Designing a minibinder against a putative thioredoxin

The target was a putative thioredoxin with this sequence: MKIIKFEQPSCAPCKMVDAFLQHINQQVDEKIDIVTDEKGMDKAHLVGVRSTPTLILIDDSGNEIDRAVGMQHEKIKELFAKRG

The starting design was this 65-residue minibinder: NPLSEKEKKERSRIYYQIYNIIVNILMGRVVKAAGGSEEKAFELGQKVMEALEKEWDKLADKLDQ

Predicted starting complex, target first:
């Protein structure tokens, strides 16, 4: 299972979530910048991401299991607990 | 008239830009209110973002029509 973070440049809550992840000693498996990454906006549309940051837990087949939108810190911890 | 995929993509780009401006302003206020406390910044930031995200999803749904 993997956790993907959708982010964008100059995004204060994206940076605050990064600081929170460091605080709980966790790291996402992949980051997608919706502005600077090739097809980043298309990937966000495909999975229905409407705001950044958004963390999505996917299984090994690429299916979404769950997500945390914004700074939902308890939900974020839950995603990492499920990832194992 | 249903929106084309190109029109949906352009509208989403605008939504992300507007959202980012709003949240950056709010997070600046959160950091000031926290007074240098990382824990207070996390707690207050979460509350502010949670409230905004609920209203933003409703607006985005209406604008995707």
């Amino acid at each position: 299972m993997k956790i993907i973070k959708f982010e964008q440049p100059s995004c204060a809550p994206c940076k605050m979530v990064d600081a929170f992840l460091q605080h709980i000693n966790q790291q996402v498996d992949e980051k997608i910048d919706i502005v600077t990454d090739e097809k980043g906006m298309d990937k966000a549309h495909l999975v229905g991401v409407r705001s950044t940051p958004t963390l999505i837990l996917i299984d090994d087949s690429g299916n979404e299991i769950d997500r945390a939108v914004g700074m939902q810190h308890e939900k974020i911890k839950e995603l990492f607990a499920k990832r194992g | 008239n249903p929106l084309s995929e190109k029109e949906k993509k352009e509208r989403s780009r605008i939504y992300y830009q507007i959202y980012n401006i709003i949240v950056n302003i709010l997070m600046g206020r959160v950091v000031k209110a926290a007074g240098g406390s990382e824990e207070k910044a996390f707690e207050l930031g979460q509350k502010v973002m949670e409230a905004l995200e609920k209203e933003w999803d409703k607006l985005a749904d209406k604008l995707d029509q």

All structures and changes in binding were computed, not measured.

The first mutant carried Gln46Glu, in the binder's second helix. The starting design could not be placed reliably on the target, so the partners of Gln46 were unknown. After Gln46Glu, the predicted affinity was about the same. The mutant's placement was equally uncertain, and the starting design remained the incumbent, the best design so far.

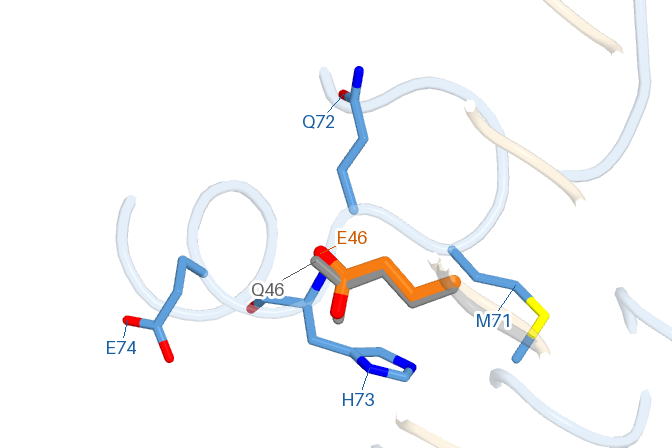
Gln46Glu, with the old side chain in gray, the new one in orange, and target Met71, Gln72, His73 and Glu74 in blue. Here and below, any dashes link polar atoms that lie close in one sampled model; the discussion ignores those that don't recur across predictions.

Trp56Tyr put a smaller aromatic ring farther along the second helix, again at a position with no assignable contacts. This mutation was expected to leave the strength of the complex essentially unchanged. No dependable binding geometry emerged, so the tie said little about which ring the position preferred.

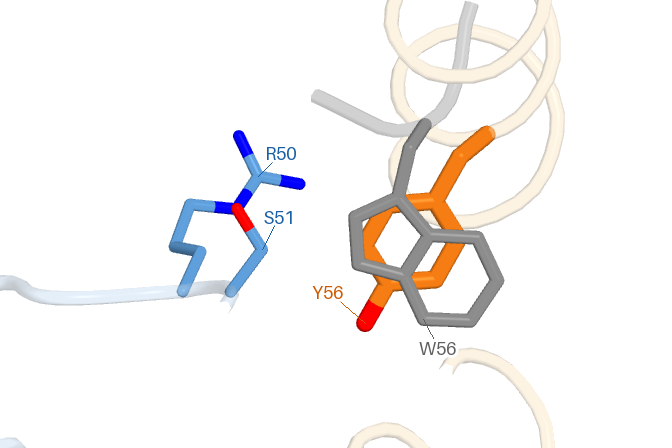
Trp56Tyr, shown with target Arg50 and Ser51.

Gln46Trp replaced the binder's glutamine, its partners still undefined, with the bulkiest side chain. This mutant's modelled binding was weaker than the incumbent's. It also lacked a reliable placement, so contacts could not explain the loss.

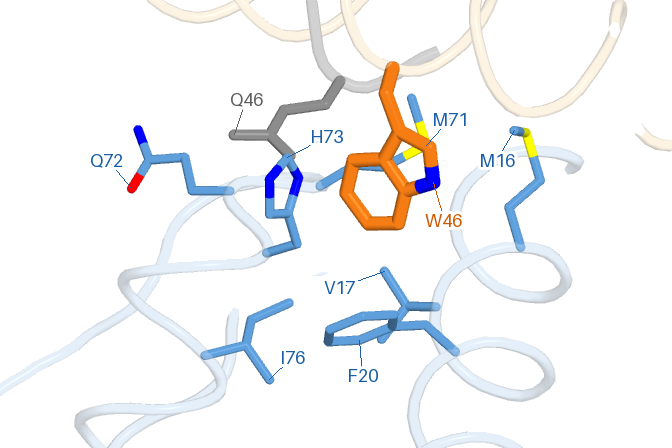
Gln46Trp among target residues including Met16, Phe20, Met71 and His73.

Tyr16Leu changed a first-helix tyrosine whose contacts were likewise unknown. After Tyr16Leu, the predicted affinity was higher, and the mutant became the incumbent. The binder now took a defined position, with Leu16 making a backbone hydrogen bond to target Gln8 and nestling against target Ile34, Met41, Val49, Arg50 and Ser51. This partly hydrophobic site probably accommodated a branched aliphatic side chain more easily than a large, rigid ring.

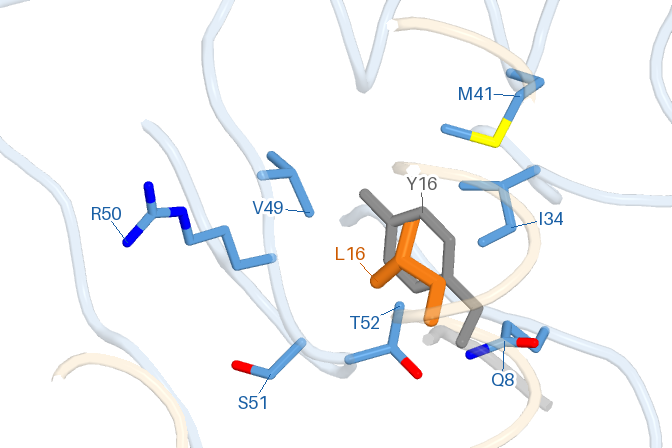
Tyr16Leu among target residues including Gln8, Ile34, Met41 and Val49.

Ala41Met lengthened a second-helix residue that only grazed target Met16. The complex was expected to be about as strong as before, and the mutation was not kept. The new methionine rested against target Met16, and binder Gln46 gained a hydrogen bond to the backbone of target Met71. The cost of ordering a flexible side chain may have offset the added contact.

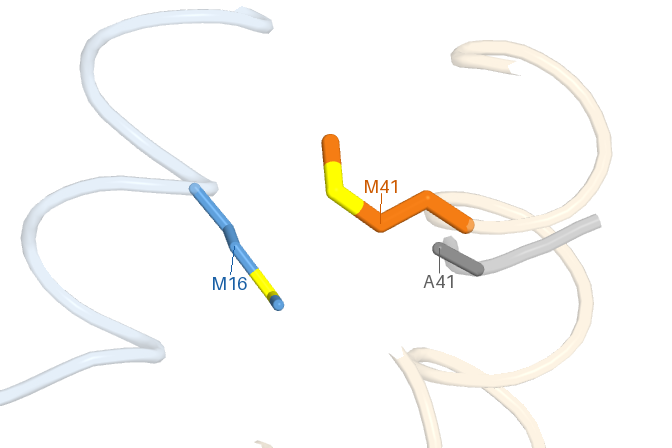
Ala41Met, shown with target Met16.

Val23Ala trimmed a first-helix residue that lay against target Pro13. This mutant's computed binding was far stronger than the incumbent's, and Ala23 was carried forward with Leu16. Alanine still touched the proline, while binder Tyr19 now reached target Thr52 and binder Met27 reached target Met71. The likely explanation was that valine had held the helix slightly away from the target, and removing two methyl groups let its neighbors settle in.

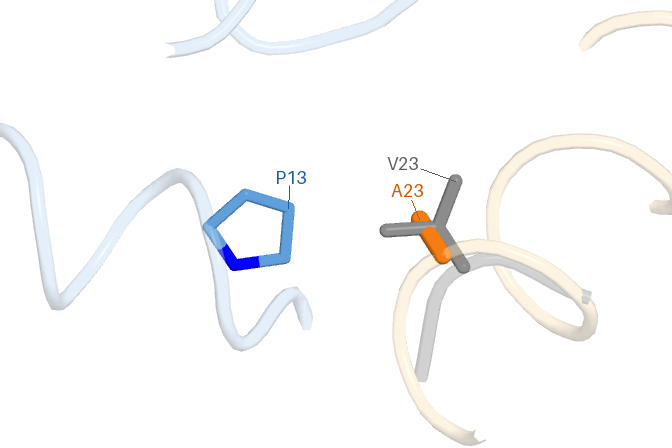
Val23Ala, shown with target Pro13.

Leu16Phe/Asn24Ser altered two first-helix residues. Leu16 occupied the site around target Ile34, Met41 and Val49, and Asn24 hydrogen-bonded to the backbone of target Ser10 and Ala12. After these mutations, the predicted affinity was far lower. Both new residues retained those contacts, and Phe16 added target Thr52. However, binder Tyr19 lost that threonine, binder Trp56 lost its hydrogen bond to the backbone of target Arg50, and binder Phe42 traded target Met16 for His23. A ring at position 16 may have crowded the interface, as suspected for tyrosine, although the serine could also have contributed.

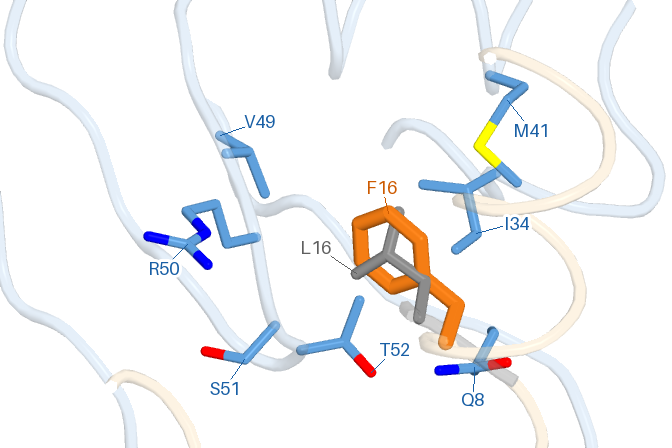
Leu16Phe among target residues including Ile34, Met41, Val49 and Thr52.

Glu38Asp/Glu53Trp changed the second helix, where Glu38 brushed target Ala19, and Glu53 hydrogen-bonded to target Ser51 and leaned on target Val69. The pair was expected to weaken the complex. Asp38 made no lasting contact, and Trp53 lay across target Arg50, Ser51 and Val69 without the hydrogen bond. Binder Tyr19 and Phe42 lost target Thr52 and Phe20, respectively. The tryptophan's bulk may have shifted the binder, but neither mutation was tested alone.

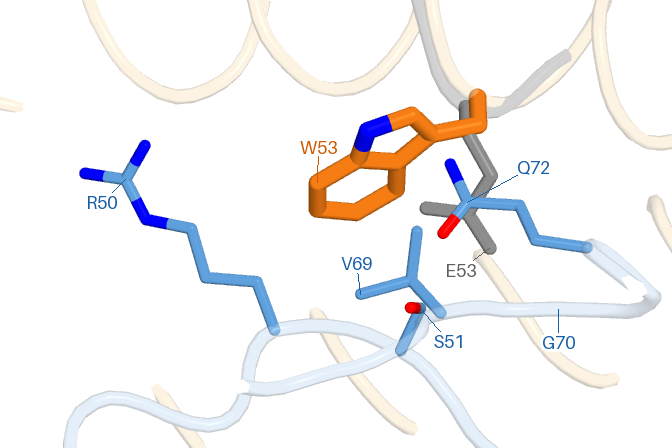
Glu53Trp with target residues including Arg50, Ser51 and Val69.

Gln46Tyr replaced a binder glutamine that by now touched target Met71 and His73 and hydrogen-bonded to the latter. This mutant's modelled binding was far weaker than the incumbent's. Tyrosine gave up both partners and contacted only target Gln72. Together with the earlier tryptophan, it suggested that this position suited a slender polar side chain better than an aromatic one.

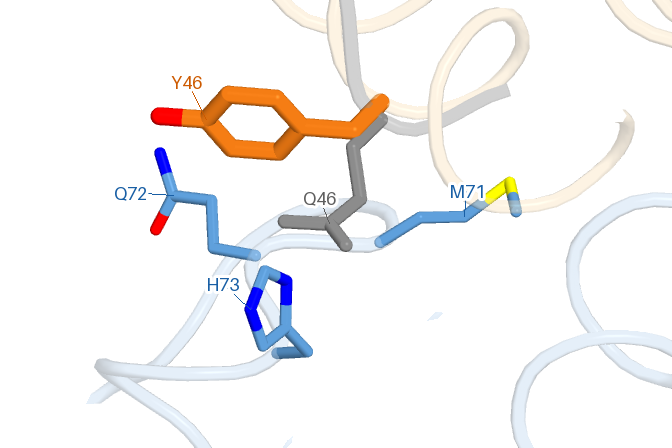
Gln46Tyr, shown with target Met71, Gln72 and His73.

Arg13Gly removed a first-helix side chain that rested on target Met41. After Arg13Gly, the computed affinity was lower. Glycine scarcely reached the methionine. The arginine's aliphatic stem had probably supplied useful packing, and glycine may also have loosened the helix.

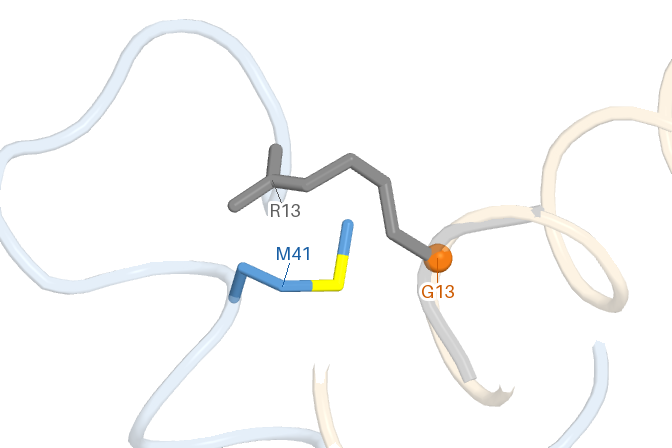
Arg13Gly, shown with target Met41.

Glu53Ser/Asp61Lys replaced two second-helix acids: Glu53, which engaged target Ser51 and Val69, and Asp61, which formed a salt bridge with target Arg50. These mutations were predicted to weaken the complex. Ser53 only skimmed the valine, Lys61 had no stable partner, and binder Tyr19 and Phe42 again lost target Thr52 and Phe20. Placing a positive charge near the arginine was a plausible cost, though it could not be separated from the effect of the serine.

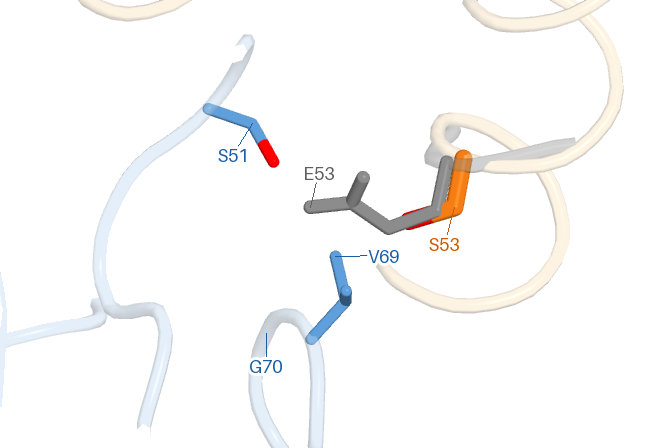
Glu53Ser, shown with target Ser51, Val69 and Gly70.

Glu53Asp shortened the binder's acid beside target Ser51 and Val69 while preserving its charge. This mutant's predicted binding was on par with that of the incumbent, which stayed in place. Aspartate kept the valine contact but lost the hydrogen bond to the serine, suggesting that this bond contributed little.

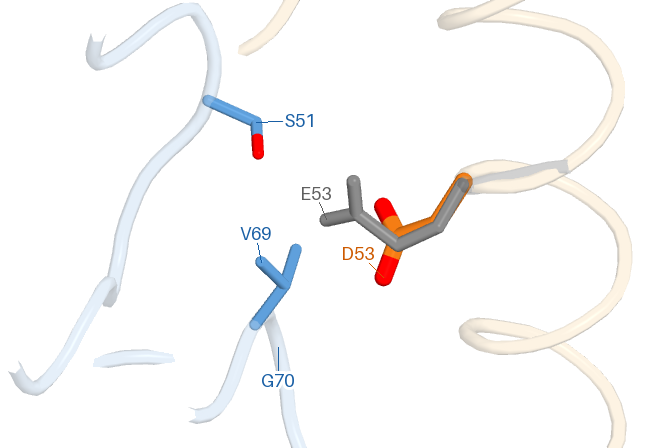
Glu53Asp, shown with target Ser51, Val69 and Gly70.

Tyr19His/Gln46Glu changed one residue in each helix. Tyr19 lay against target Ser51 and Thr52, while Gln46 engaged target Met71 and His73. After the double mutation, the modelled affinity was higher, and both changes entered the incumbent. His19 kept only the serine contact, and neither binder Glu46 nor Met27 packed against target Met71. Glu46, however, hydrogen-bonded to both the backbone and the side chain of target His73. That histidine lay at the start of a helix, where exposed backbone NH groups often welcome a carboxylate. This may have helped, but Gln46Glu alone had made no predicted difference in the poorly placed starting design, so the credit belonged to the pair.

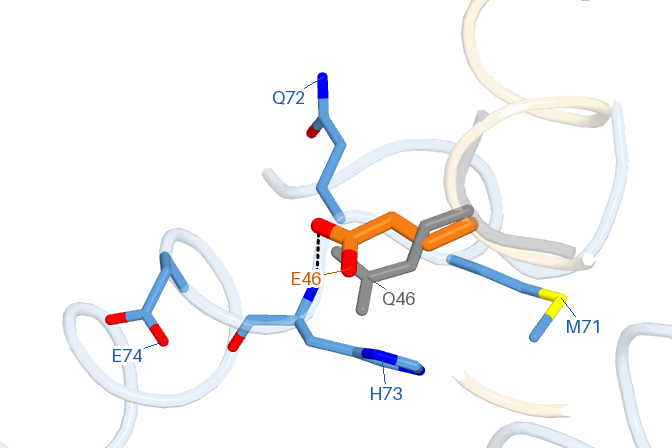
Gln46Glu, shown with target Met71, Gln72, His73 and Glu74.

Glu38Ala/Asp57Leu made two second-helix acids nonpolar. Glu38 had glancing contact with target Ala19, and Asp57 formed a salt bridge with target Arg50. The substitutions were expected to weaken the complex. Ala38 had no persistent partner, and Leu57 touched the arginine without pairing with its charge. Reduced electrostatic attraction was one possible cause, but either mutation could have been responsible.

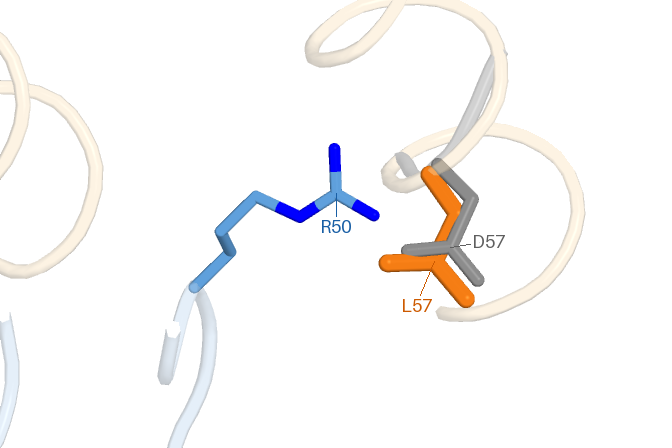
Asp57Leu, shown with target Arg50.

Glu50Thr/Glu53Asn exchanged two second-helix acids for neutral polar residues. Glu50 had no regular partner, whereas Glu53 contacted target Ser51 and Val69. This mutant's computed binding was stronger than the incumbent's, and both mutations were kept. Thr50 lightly touched target Gln72, and Asn53 held the valine without bonding to the serine. Elsewhere, binder Ser12 gained packing with target His45, and binder Met27 and Glu46 with target Met71. Binder Asp57 lost its salt bridge to target Arg50, so that bridge was apparently dispensable. The pair may have let the binder seat itself better overall.

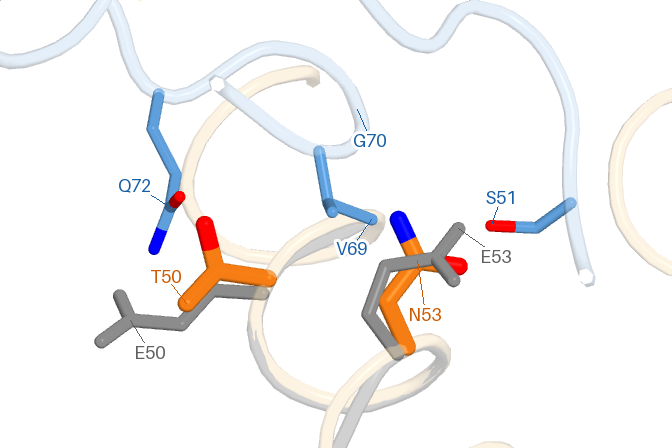
Glu50Thr/Glu53Asn, shown with target Ser51, Val69, Gly70 and Gln72.

Trp56Asp replaced a second-helix tryptophan that lay against target Arg50 and hydrogen-bonded to its backbone. After Trp56Asp, the predicted affinity was lower. Despite its complementary charge, aspartate hardly reached the arginine. Binder Leu16 also lost its hydrogen bond to target Gln8 and its contact with target Val49, and binder Asn20 lost its bond to the backbone of target Pro9. A large ring here probably helped position both helices, a role the earlier tyrosine, tried without a defined complex, had not tested.

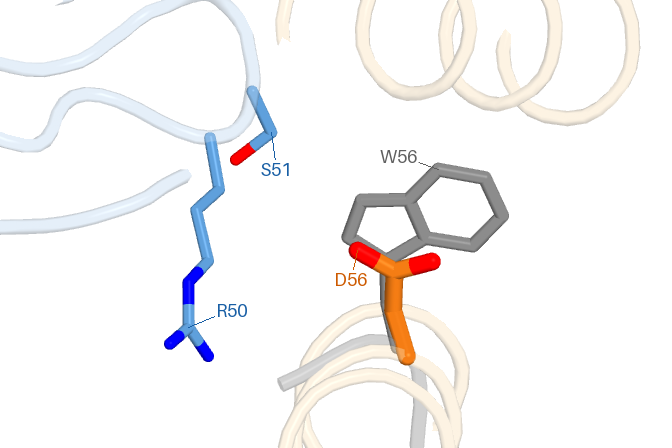
Trp56Asp, shown with target Arg50 and Ser51.

The best design overall carried Tyr16Leu/Tyr19His/Val23Ala/Gln46Glu/Glu50Thr/Glu53Asn. It was predicted to bind far better than the starting design, with a confidently modelled interface.

Its sequence was: NPLSEKEKKERSRIYLQIHNIIANILMGRVVKAAGGSEEKAFELGEKVMTALNKEWDKLADKLDQ

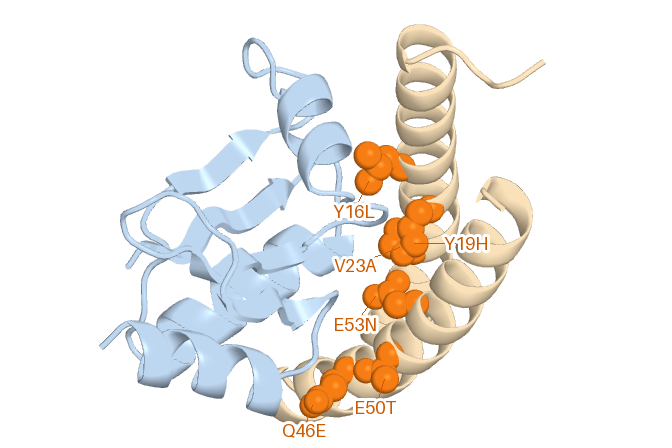
The final complex, with the target in pale blue, the binder in pale orange, and side chains that differ from the start as orange spheres.

On the binder's first helix, the predictions favored a close fit: leucine at position 16 against target Ile34, Met41 and Val49, and a small alanine at 23 against target Pro13. Around them, binder Arg13 covered target Met41, binder Met27 reached target Pro13, Met16 and Met71, and binder Lys9 paired with target Asp42. Binder Asn20 and Asn24 hydrogen-bonded to the target backbone from Pro9 to Ala12.

On the second helix, they favored a slender hydrogen-bonding residue at 46 facing target His73, and tryptophan at 56 against target Arg50, with acids at 61 and 64 meeting that arginine's charge. Binder Phe42 and Met49 supplied hydrophobic packing near target Phe20 and Met71, respectively. Glu46 was favored in combination with His19, and neutral Thr50 and Asn53 as a pair. The predictions argued against aromatic residues at 46 and probably 16, valine at 23, glycine at 13 and aspartate at 56, and more tentatively against a positive charge near target Arg50.